# Substitutions in an antibody Fv against a clostridial Coat F domain-containing protein

The starting design was an antibody Fv modelled against a largely helical surface of a Coat F domain-containing protein from Clostridia. All structures and binding effects described here were computed rather than measured, so they may be mistaken.

Target sequence: MPLTQAELMQLRENLSSELLMIQKCGVYAAQCTDPQLKQLFSSLQQAHQRHYNTLMRHLGGQQLM

Starting Fv: VH: QVQLVESGGGLIQPGGSLRLSCAVSGFTLSNALMTWVRQAPGKGLEWVSVIFIAGNTNYADSVVGRFTISRDNSKNTLYLQMNSLRAEDTAVYYCASLESPDDGPDVFAYWGQGTLVTVSS VL: DIQMTQSPSTLSASVGDRVTITCRASQSIFNFLAWYQQKPGKAPKLLIYDASKLQSGVPSRFSGSGSGTEFTLTISSLQPDDFATYYCQQSKNILRITFGQGTKVDIK

Here is the predicted structure of the unmutated complex.
């Protein structure tokens, strides 16, 4: 079934949010000196990358640009 | 049982066109990421193209502008239209589906048997 | 693009040997790495996903490890059925999927 415009907008908004969190967590991990915090932010980055990939299965990078 | 069956390969001259088909059974192809992966004789695997669940597509740089991935959901069939063929396009072409086991990263879970495309004069 | 580099390109081994194949990514791919086995004239077969998880029906002598940029596939005791070519594949960037160049495991 094709996605509605509302569903497409929600997916685009969620893709953008996940991408931002991937970037933020990467920066936080790079800035931390505490090894446990560094590992935590790296793990969070991985989780957000996984969520991003799940959303990307639907749209890819090019839909409705 | 999941089955992917490629067809349409053959011998063609440089500059020619060919359309590959991949008949899918055992799942609805529009619910999966569908891809083409090729392998030149004696060489490794090369990703060619993907069609996403919503229907948008992406291509390897070596084929963009010349190849078009598409699907016919009523026939549960994936296609690869290959235009302006070159000798370096000679390969076995596999269709494959990307699956996400345990909601993890996508892997090539199901593959067809491949169809050979030979581009030579 | 994320480049995947395997080593060695070929190796010779005997039945019973421990075999280790490595795969390096040009950037971190976390654990988004899969391993495939391919025999001549056949399509690749998935062995390992998420770097270390064994696919259903794959013998337990296969194992995977690593994260970030360096990964290994290990066959603990090589069997006659294991002479094949092995490929790693990153799935961090599903817009531009890439494979390692392959490692051929030949009988010594």
């Amino acid at each position: 079934m094709p996605l509605t415009q509302a569903e497409l907008m929600q997916l685009r908004e969620n893709l953008s949010s996940e991408l931002l969190m991937i970037q933020k967590c990467g920066v936080y991990a790079a800035q931390c000196t505490d090894p446990q915090l560094k590992q935590l932010f790296s793990s969070l980055q991985q989780a957000h990358q996984r969520h991003y990939n799940t959303l990307m299965r639907h749209l890819g990078g090019q839909q409705l640009m | 049982q999941v089955q992917l069956v490629e067809s349409g390969g053959g011998l063609i001259q440089p500059g020619g066109s060919l359309r590959l088909s991949c008949a899918v059974s055992g799942f609805t192809l529009s619910n999966a990421l569908m891809t083409w992966v090729r392998q030149a004789p004696g060489k490794g695997l090369e990703w060619v193209s993907v069609i996403f669940i919503a229907g948008n597509t992406n291509y390897a740089d070596s084929v963009v502008g010349r190849f078009t991935i598409s699907r016919d959901n009523s026939k549960n069939t994936l296609y690869l239209q290959m235009n302006s063929l070159r000798a370096e396009d000679t390969a076995v072409y596999y269709c494959a589906s990307l699956e996400s086991p345990d909601d993890g990263p996508d892997v090539f879970a199901y593959w067809g048997q491949g169809t050979l495309v030979t581009v030579s004069s | 693009d994320i480049q995947m580099t395997q080593s060695p390109s070929t190796l010779s081994a005997s039945v019973g040997d421990r075999v280790t194949i490595t795969c390096r990514a040009s950037q971190s791919i976390f654990n988004f790495l899969a391993w495939y086995q391919q025999k001549p004239g056949k399509a690749p077969k998935l062995l390992i996903y998420d770097a270390s998880k064994l696919q259903s029906g794959v013998p337990s002598r296969f194992s995977g490890s690593g994260s970030g940029t360096e990964f290994t596939l290990t066959i603990s005791s090589l069997q006659p059925d294991d002479f094949a070519t092995y490929y790693c594949q990153q799935s961090k960037n599903i817009l531009r999927i890439t494979f390692g160049q392959g490692t051929k495991v030949d009988i010594k």

Numbering is sequential along each chain, and binder residues are marked heavy or light.

Light F30, N31 and F32 covered the target's Q45 to R50 stretch, while light D50 formed a salt bridge with target R50. CDR-L3 made backbone hydrogen bonds to target N53 and rested against target M56. Heavy L33, F52, I53 and D106 surrounded target R57, and CDR-H2 hydrogen-bonded to the target backbone from R57 to L59.

## 1. Light D50Q and light S91T

Carrying light D50Q and S91T, the modelled complex appeared about as stable as the starting design, which remained the baseline (the best design so far).

Light Q50 gave up the salt bridge and only grazed target R50. Light T91 kept the hydrogen bond to target N53, as expected for a bond made by the backbone. The contacts did not explain why losing the charge pair cost so little.

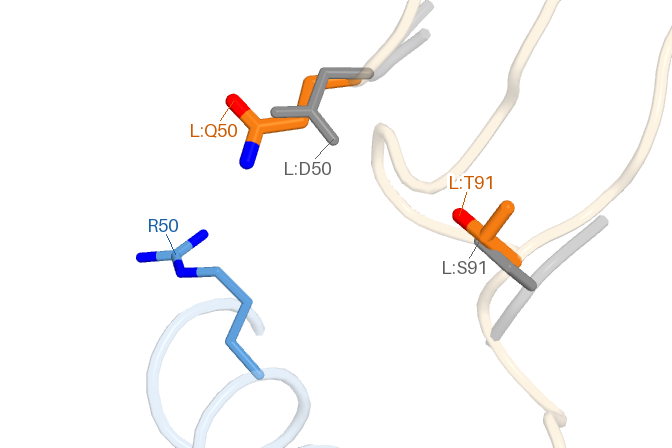
Light S91T and D50Q are shown with target R50, with old side chains in gray, new ones in orange and the target residue in blue. Here and below, any dashes link polar atoms that lie close in one sampled model; the text follows the consensus of the predictions, so the two can differ.

## 2. Heavy L33N and heavy D103Y

If heavy L33N and D103Y were made, the Fv was expected to bind worse, so neither was kept.

Heavy L33 had leaned on target R57, while heavy D103 had hardly reached target R50. The variant could not be placed reliably. A polar asparagine may have covered the arginine's hydrocarbon stem poorly, but the tyrosine could also have been responsible.

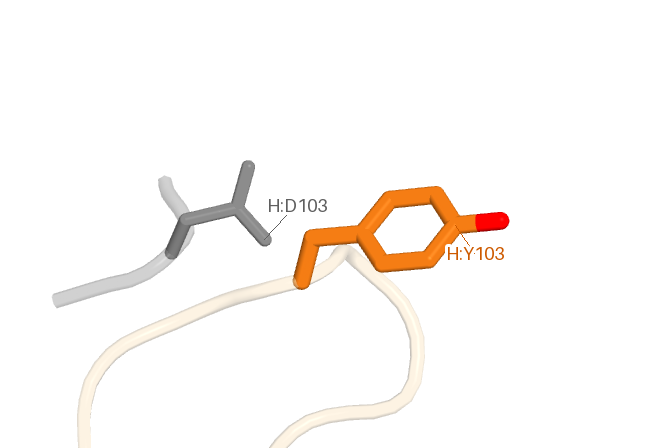
Heavy D103Y is overlaid on the earlier design's pose, with no target residue near enough to draw.

## 3. Heavy N56F and heavy D103F

The heavy N56F and D103F variant was predicted to be a better binder, and it became the baseline.

Heavy position 56 traded a hydrogen bond to the backbone of target L59 for ring packing against target L59 and Q63. Heavy F103 settled against target T54, where the aspartate had only brushed target R50. Added nonpolar burial probably helped, although the two contributions could not be separated.

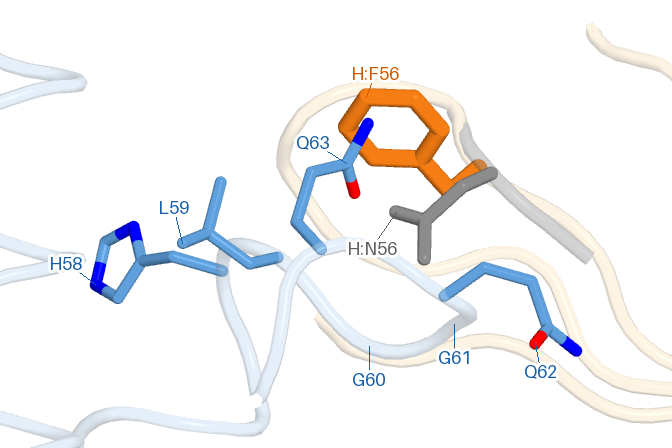
Heavy N56F is shown beside target H58 through Q63.

## 4. Heavy L98I and heavy F103D

In the screen, heavy L98I with F103D was predicted to leave binding about unchanged, and the baseline stood.

Heavy I98 lost the leucine's backbone hydrogen bond to target R57. Heavy D103 replaced the ring's packing with glancing contacts to target R50, H51 and T54. Restoring aspartate at so little cost hinted that heavy F56 mattered more in candidate 3, though the second substitution clouded the comparison.

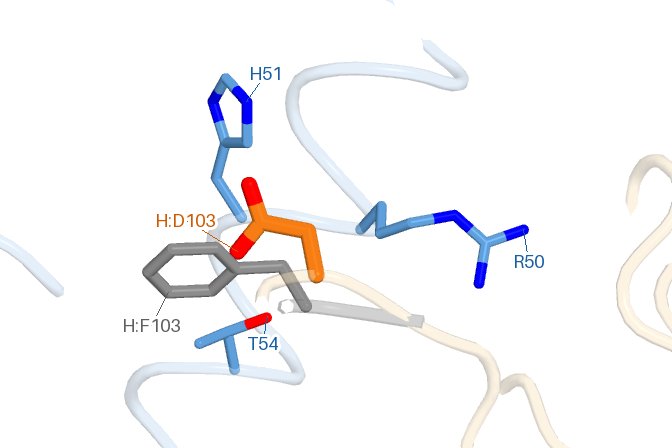
Heavy F103D is shown with target R50, H51 and T54.

## 5. Heavy F103T and light S91A

The heavy F103T and light S91A variant engaged the target about as strongly as the baseline in the model, and was not adopted.

Heavy T103 left target T54 and found no lasting partner, again suggesting a permissive position. Light A91 retained the backbone hydrogen bond to target N53, which evidently needed no side-chain hydroxyl.

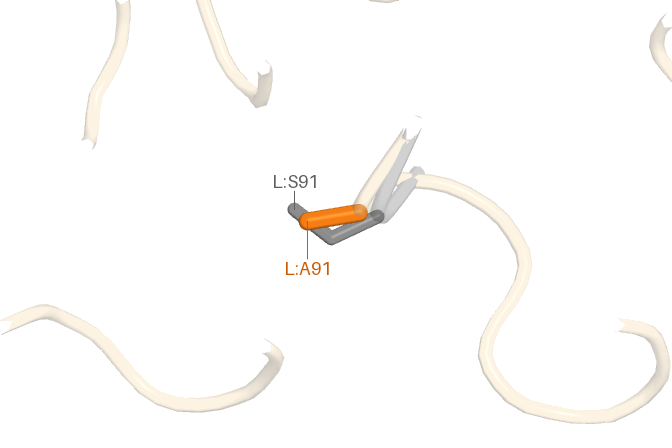
Light S91A is shown with no target residue within drawing distance.

## 6. Heavy I53T and heavy G104E

With heavy I53T and G104E in place, the Fv was predicted to bind worse, and the pair was dropped.

Heavy I53 had paired backbones with target R57 and packed against target R57 and H58. Heavy G104 had sat just within reach of target R50 and R57. No dependable pose emerged. Threonine offers less nonpolar surface, and glutamate may have crowded or stiffened the loop despite the attractive arginines nearby.

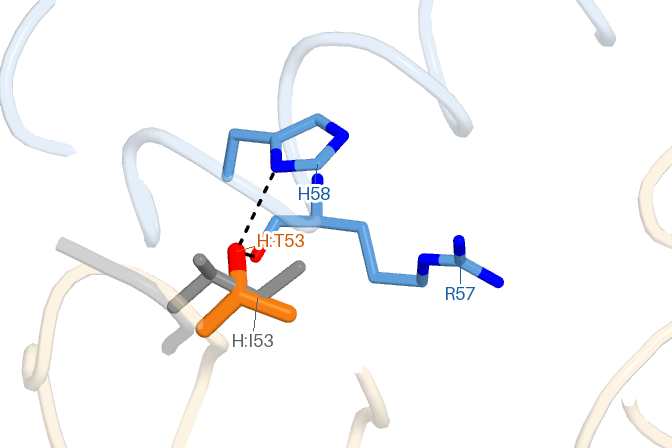
Heavy I53T is shown with target R57 and H58.

## 7. Heavy I53D and light F30G

Carrying heavy I53D and light F30G, the computed complex appeared less stable, so the baseline was retained.

The variant's placement was uncertain, but both substitutions removed hydrophobic side chains from the interface. Glycine left nothing to cover target Q45, Q46 and Q49. Aspartate might seem a natural partner for target R57, yet a charge in a packing position can cost more to desolvate than it repays.

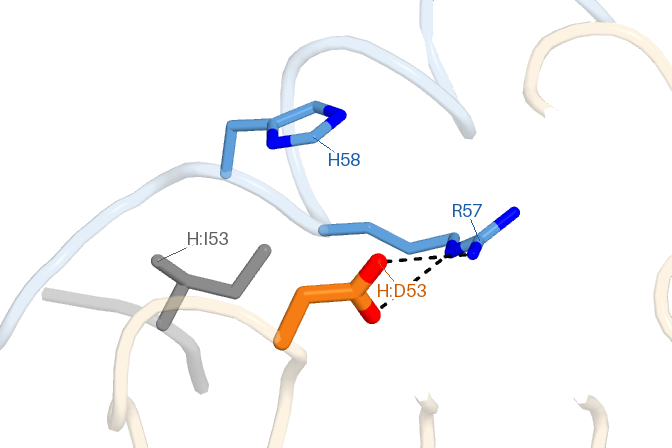
Heavy I53D is shown next to target R57 and H58.

## 8. Light N31D and light K92R

If light N31D and K92R were made, the Fv was expected to bind about equally well, and neither went forward.

Light D31 kept the hydrogen bond to target Q46, lost the packing there and added a salt bridge to target R50. Light R92 preserved the lysine's contacts with target Q49 and N53 and added hydrogen bonding to Q49. These polar gains may simply have replaced similar interactions with water.

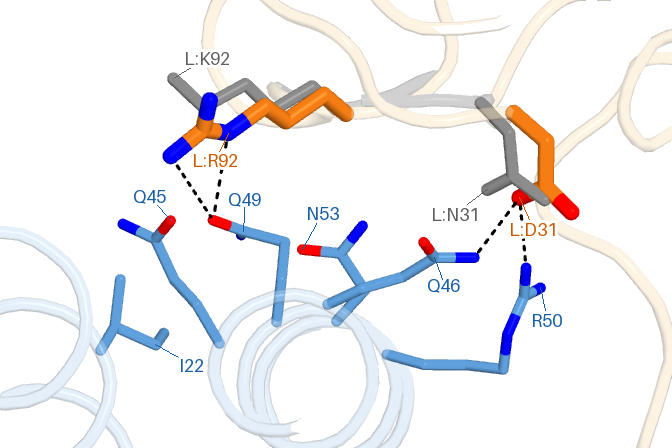
Light K92R and N31D are shown with target I22, Q45, Q46, Q49, R50 and N53.

## 9. Light F30M and light L95N

The light F30M and L95N variant was a better binder by prediction, and both substitutions entered the baseline.

Light M30 covered target Q45, Q46 and Q49 as the ring had. Light N95 exchanged packing against target M56, G60 and G61 for a hydrogen bond to the G61 backbone, while light N31 lost its hydrogen bond to target Q46. Glycine leaves its backbone accessible, which may have suited a small amide, and flexible methionine may have fitted the glutamines better.

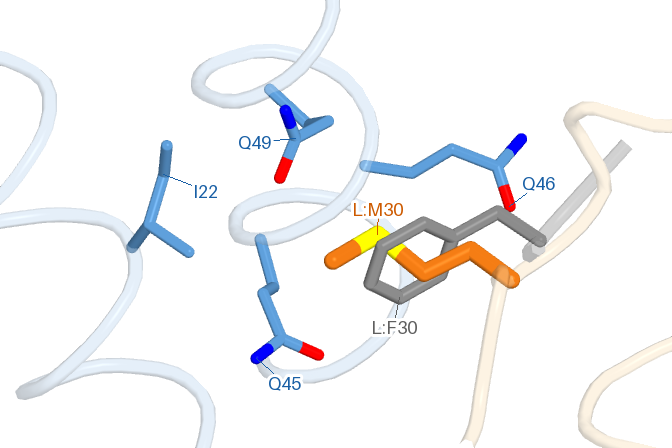
Light F30M is shown with target I22, Q45, Q46 and Q49.

## 10. Heavy L98F and light D50S

In the screen, heavy L98F with light D50S was predicted to weaken binding greatly, and was discarded.

There was no trustworthy pose to inspect. Serine could not replace light D50's salt bridge to target R50, but candidate 1 had tolerated losing that bridge. Suspicion therefore leaned toward heavy F98, whose bulk might have distorted CDR-H3 where leucine had only skimmed target R57.

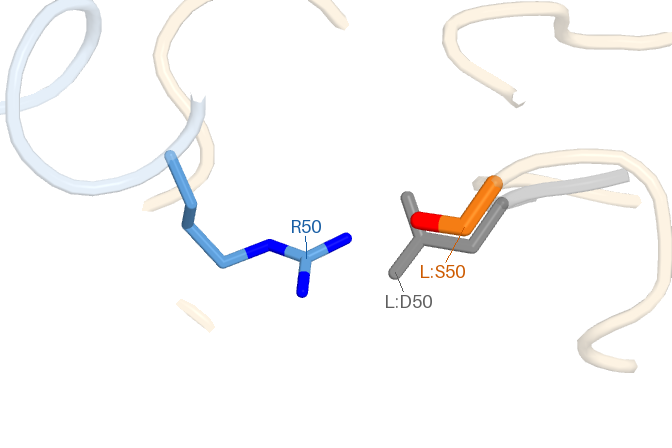
Light D50S is overlaid on the earlier design's pose beside target R50.

## 11. Heavy I53W and light N95H

The heavy I53W and light N95H variant engaged the target far less strongly in the prediction, leaving the baseline unchanged.

Its binding mode was unresolved. Tryptophan may have been too large for the isoleucine's place against target R57 and H58, disturbing the backbone pairing. Histidine also displaced the amide that had bonded to target G61.

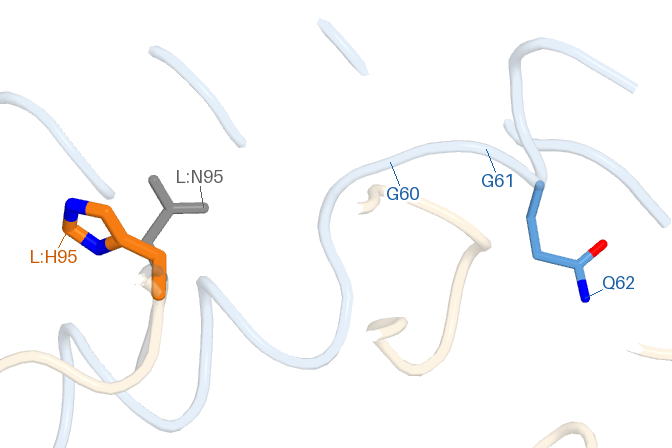
Light N95H is shown with target G60, G61 and Q62.

## 12. Light F32L and light N95H

With light F32L and N95H in place, the Fv was computed to bind worse, and neither was kept.

Light L32 reached only target Q49, where the ring had also covered target Q46 and R50. Light H95 touched target M56 and G61 without the hydrogen bond, and light N31 no longer packed against target Q46. Heavy S100 and P101 gained backbone bonds to target R57 and heavy D102 met target T54, apparently without making up the loss. The milder decline suggested that the tryptophan had contributed in candidate 11.

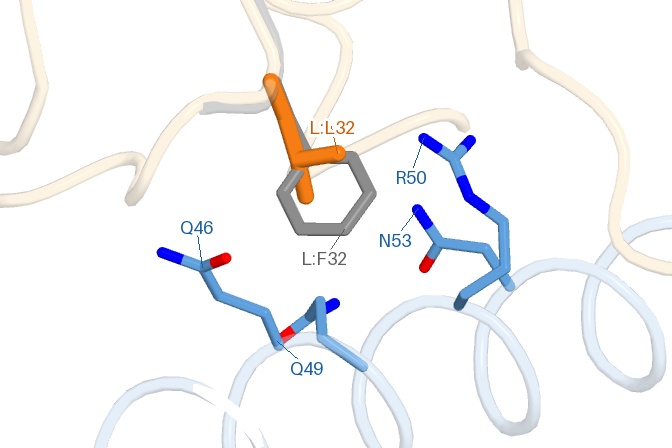
Light F32L is shown with target Q46, Q49, R50 and N53.

## 13. Heavy A54V and light F32Q

Carrying heavy A54V and light F32Q, the modelled complex appeared far less stable, and the baseline stayed.

No reliable arrangement was found. Glutamine removed the flat ring spanning target Q46, Q49 and R50. Heavy A54 had touched target L3 and paired backbones with target H58, a close approach that branched valine might have obstructed. Either or both could have mattered.

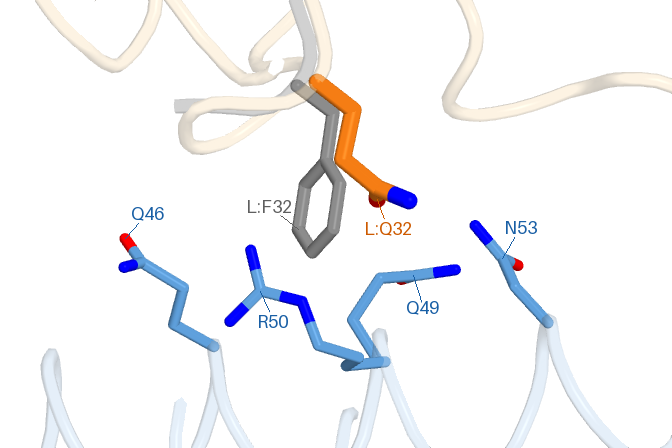
Light F32Q is overlaid on the earlier design's pose with target Q46, Q49, R50 and N53.

## 14. Heavy L33Y and heavy N58Q

If heavy L33Y and N58Q were made, the Fv was expected to bind better, and this became the baseline.

Heavy Y33 lay against target R57 as leucine had, but an aromatic face can also attract arginine's positive charge. Heavy Q58 packed against target Q62 in place of the earlier hydrogen bond. Elsewhere, heavy S100 gained a backbone bond to target R57, heavy F103 met target R50, and light N95 met target M56. The benefit may have come from this broader settling of the interface.

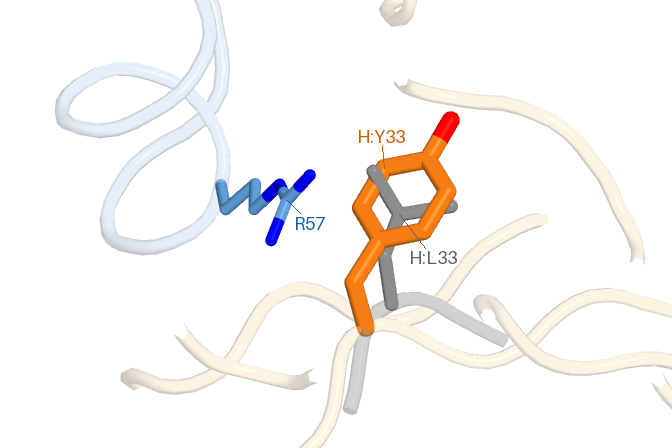
Heavy L33Y is shown with target R57.

## 15. Heavy F52Y and light N95F

The heavy F52Y and light N95F variant was predicted to be a far worse binder, and was set aside.

Heavy Y52 still contacted target R57, L59 and G60. Light F95 covered target M56, G60 and G61 but lost the hydrogen bond to G61. Heavy A54 and Q58 lost their packing against target L3 and Q62, respectively, and heavy S100 lost its bond to target R57. The extra hydroxyl or the new ring may have shifted the neighbouring loops.

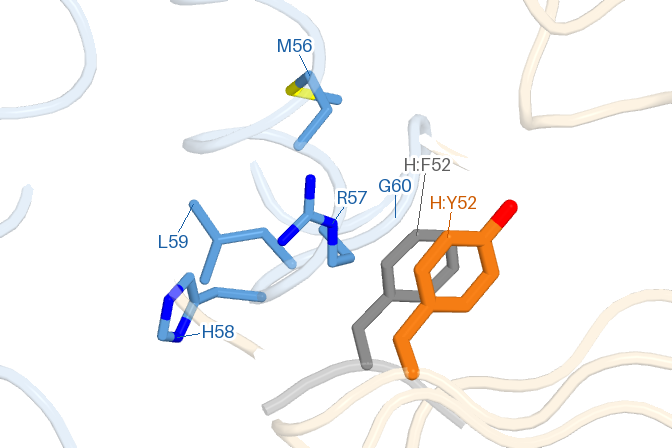
Heavy F52Y is shown with target M56 through G60.

## 16. Heavy Q58N and light M30D

In the screen, heavy Q58N with light M30D was predicted to weaken binding sharply, so the baseline held.

The variant could not be positioned with confidence. Heavy N58 had bonded to target Q62 in earlier baselines, making light D30 the likelier cause. A short, charged side chain probably could not reproduce methionine's coverage of target Q45, Q46 and Q49.

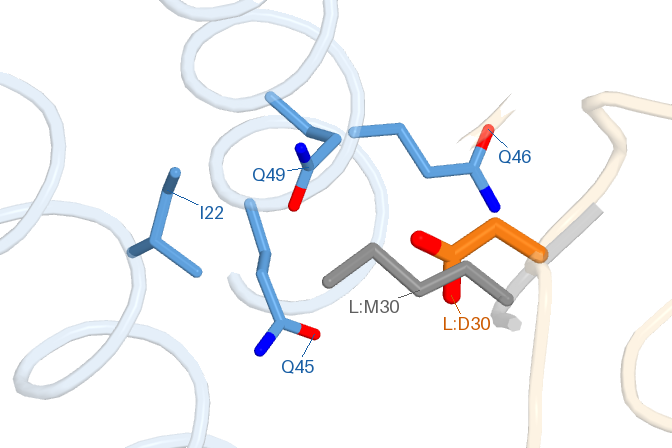
Light M30D is shown with target I22, Q45, Q46 and Q49.

## The final design and what the target favored

Candidate 14 was the overall best, carrying heavy L33Y, N56F, N58Q and D103F with light F30M and L95N. It was predicted to bind far better than the start, with moderate confidence in its interface.

Final Fv: VH: QVQLVESGGGLIQPGGSLRLSCAVSGFTLSNAYMTWVRQAPGKGLEWVSVIFIAGFTQYADSVVGRFTISRDNSKNTLYLQMNSLRAEDTAVYYCASLESPDFGPDVFAYWGQGTLVTVSS VL: DIQMTQSPSTLSASVGDRVTITCRASQSIMNFLAWYQQKPGKAPKLLIYDASKLQSGVPSRFSGSGSGTEFTLTISSLQPDDFATYYCQQSKNINRITFGQGTKVDIK

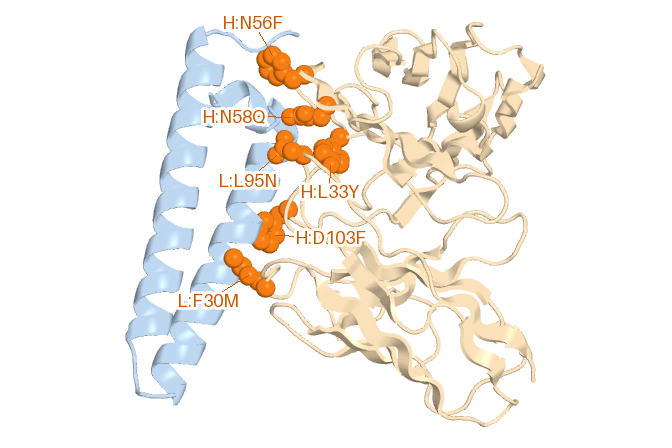
The final complex is shown with the target in pale blue, the binder in pale orange and side chains that differ from the start as orange spheres.

Because substitutions came in pairs, preferences at single positions remained inferences. The predictions favored enclosing target R57 with aromatic heavy Y33 and F52, aliphatic heavy I53, the CDR-H3 backbone and acidic heavy D106. Alongside these, they favored a small residue at heavy 54 and a ring at heavy 56 against target L59 and Q63. On the light chain, they favored sizeable nonpolar M30 and aromatic F32 over the target's glutamines, backbone bonds to target N53, and a small amide at light 95 beside target G61.

Heavy 103 and light 91 appeared tolerant, and extra polar contacts from light 31 and 92 brought no clear predicted gain. The predictions argued against glycine or aspartate at light 30, removing the light F32 ring, replacing heavy I53 with polar or oversized residues, and adding bulk at heavy 52, 54, 98 or 104 or at light 95.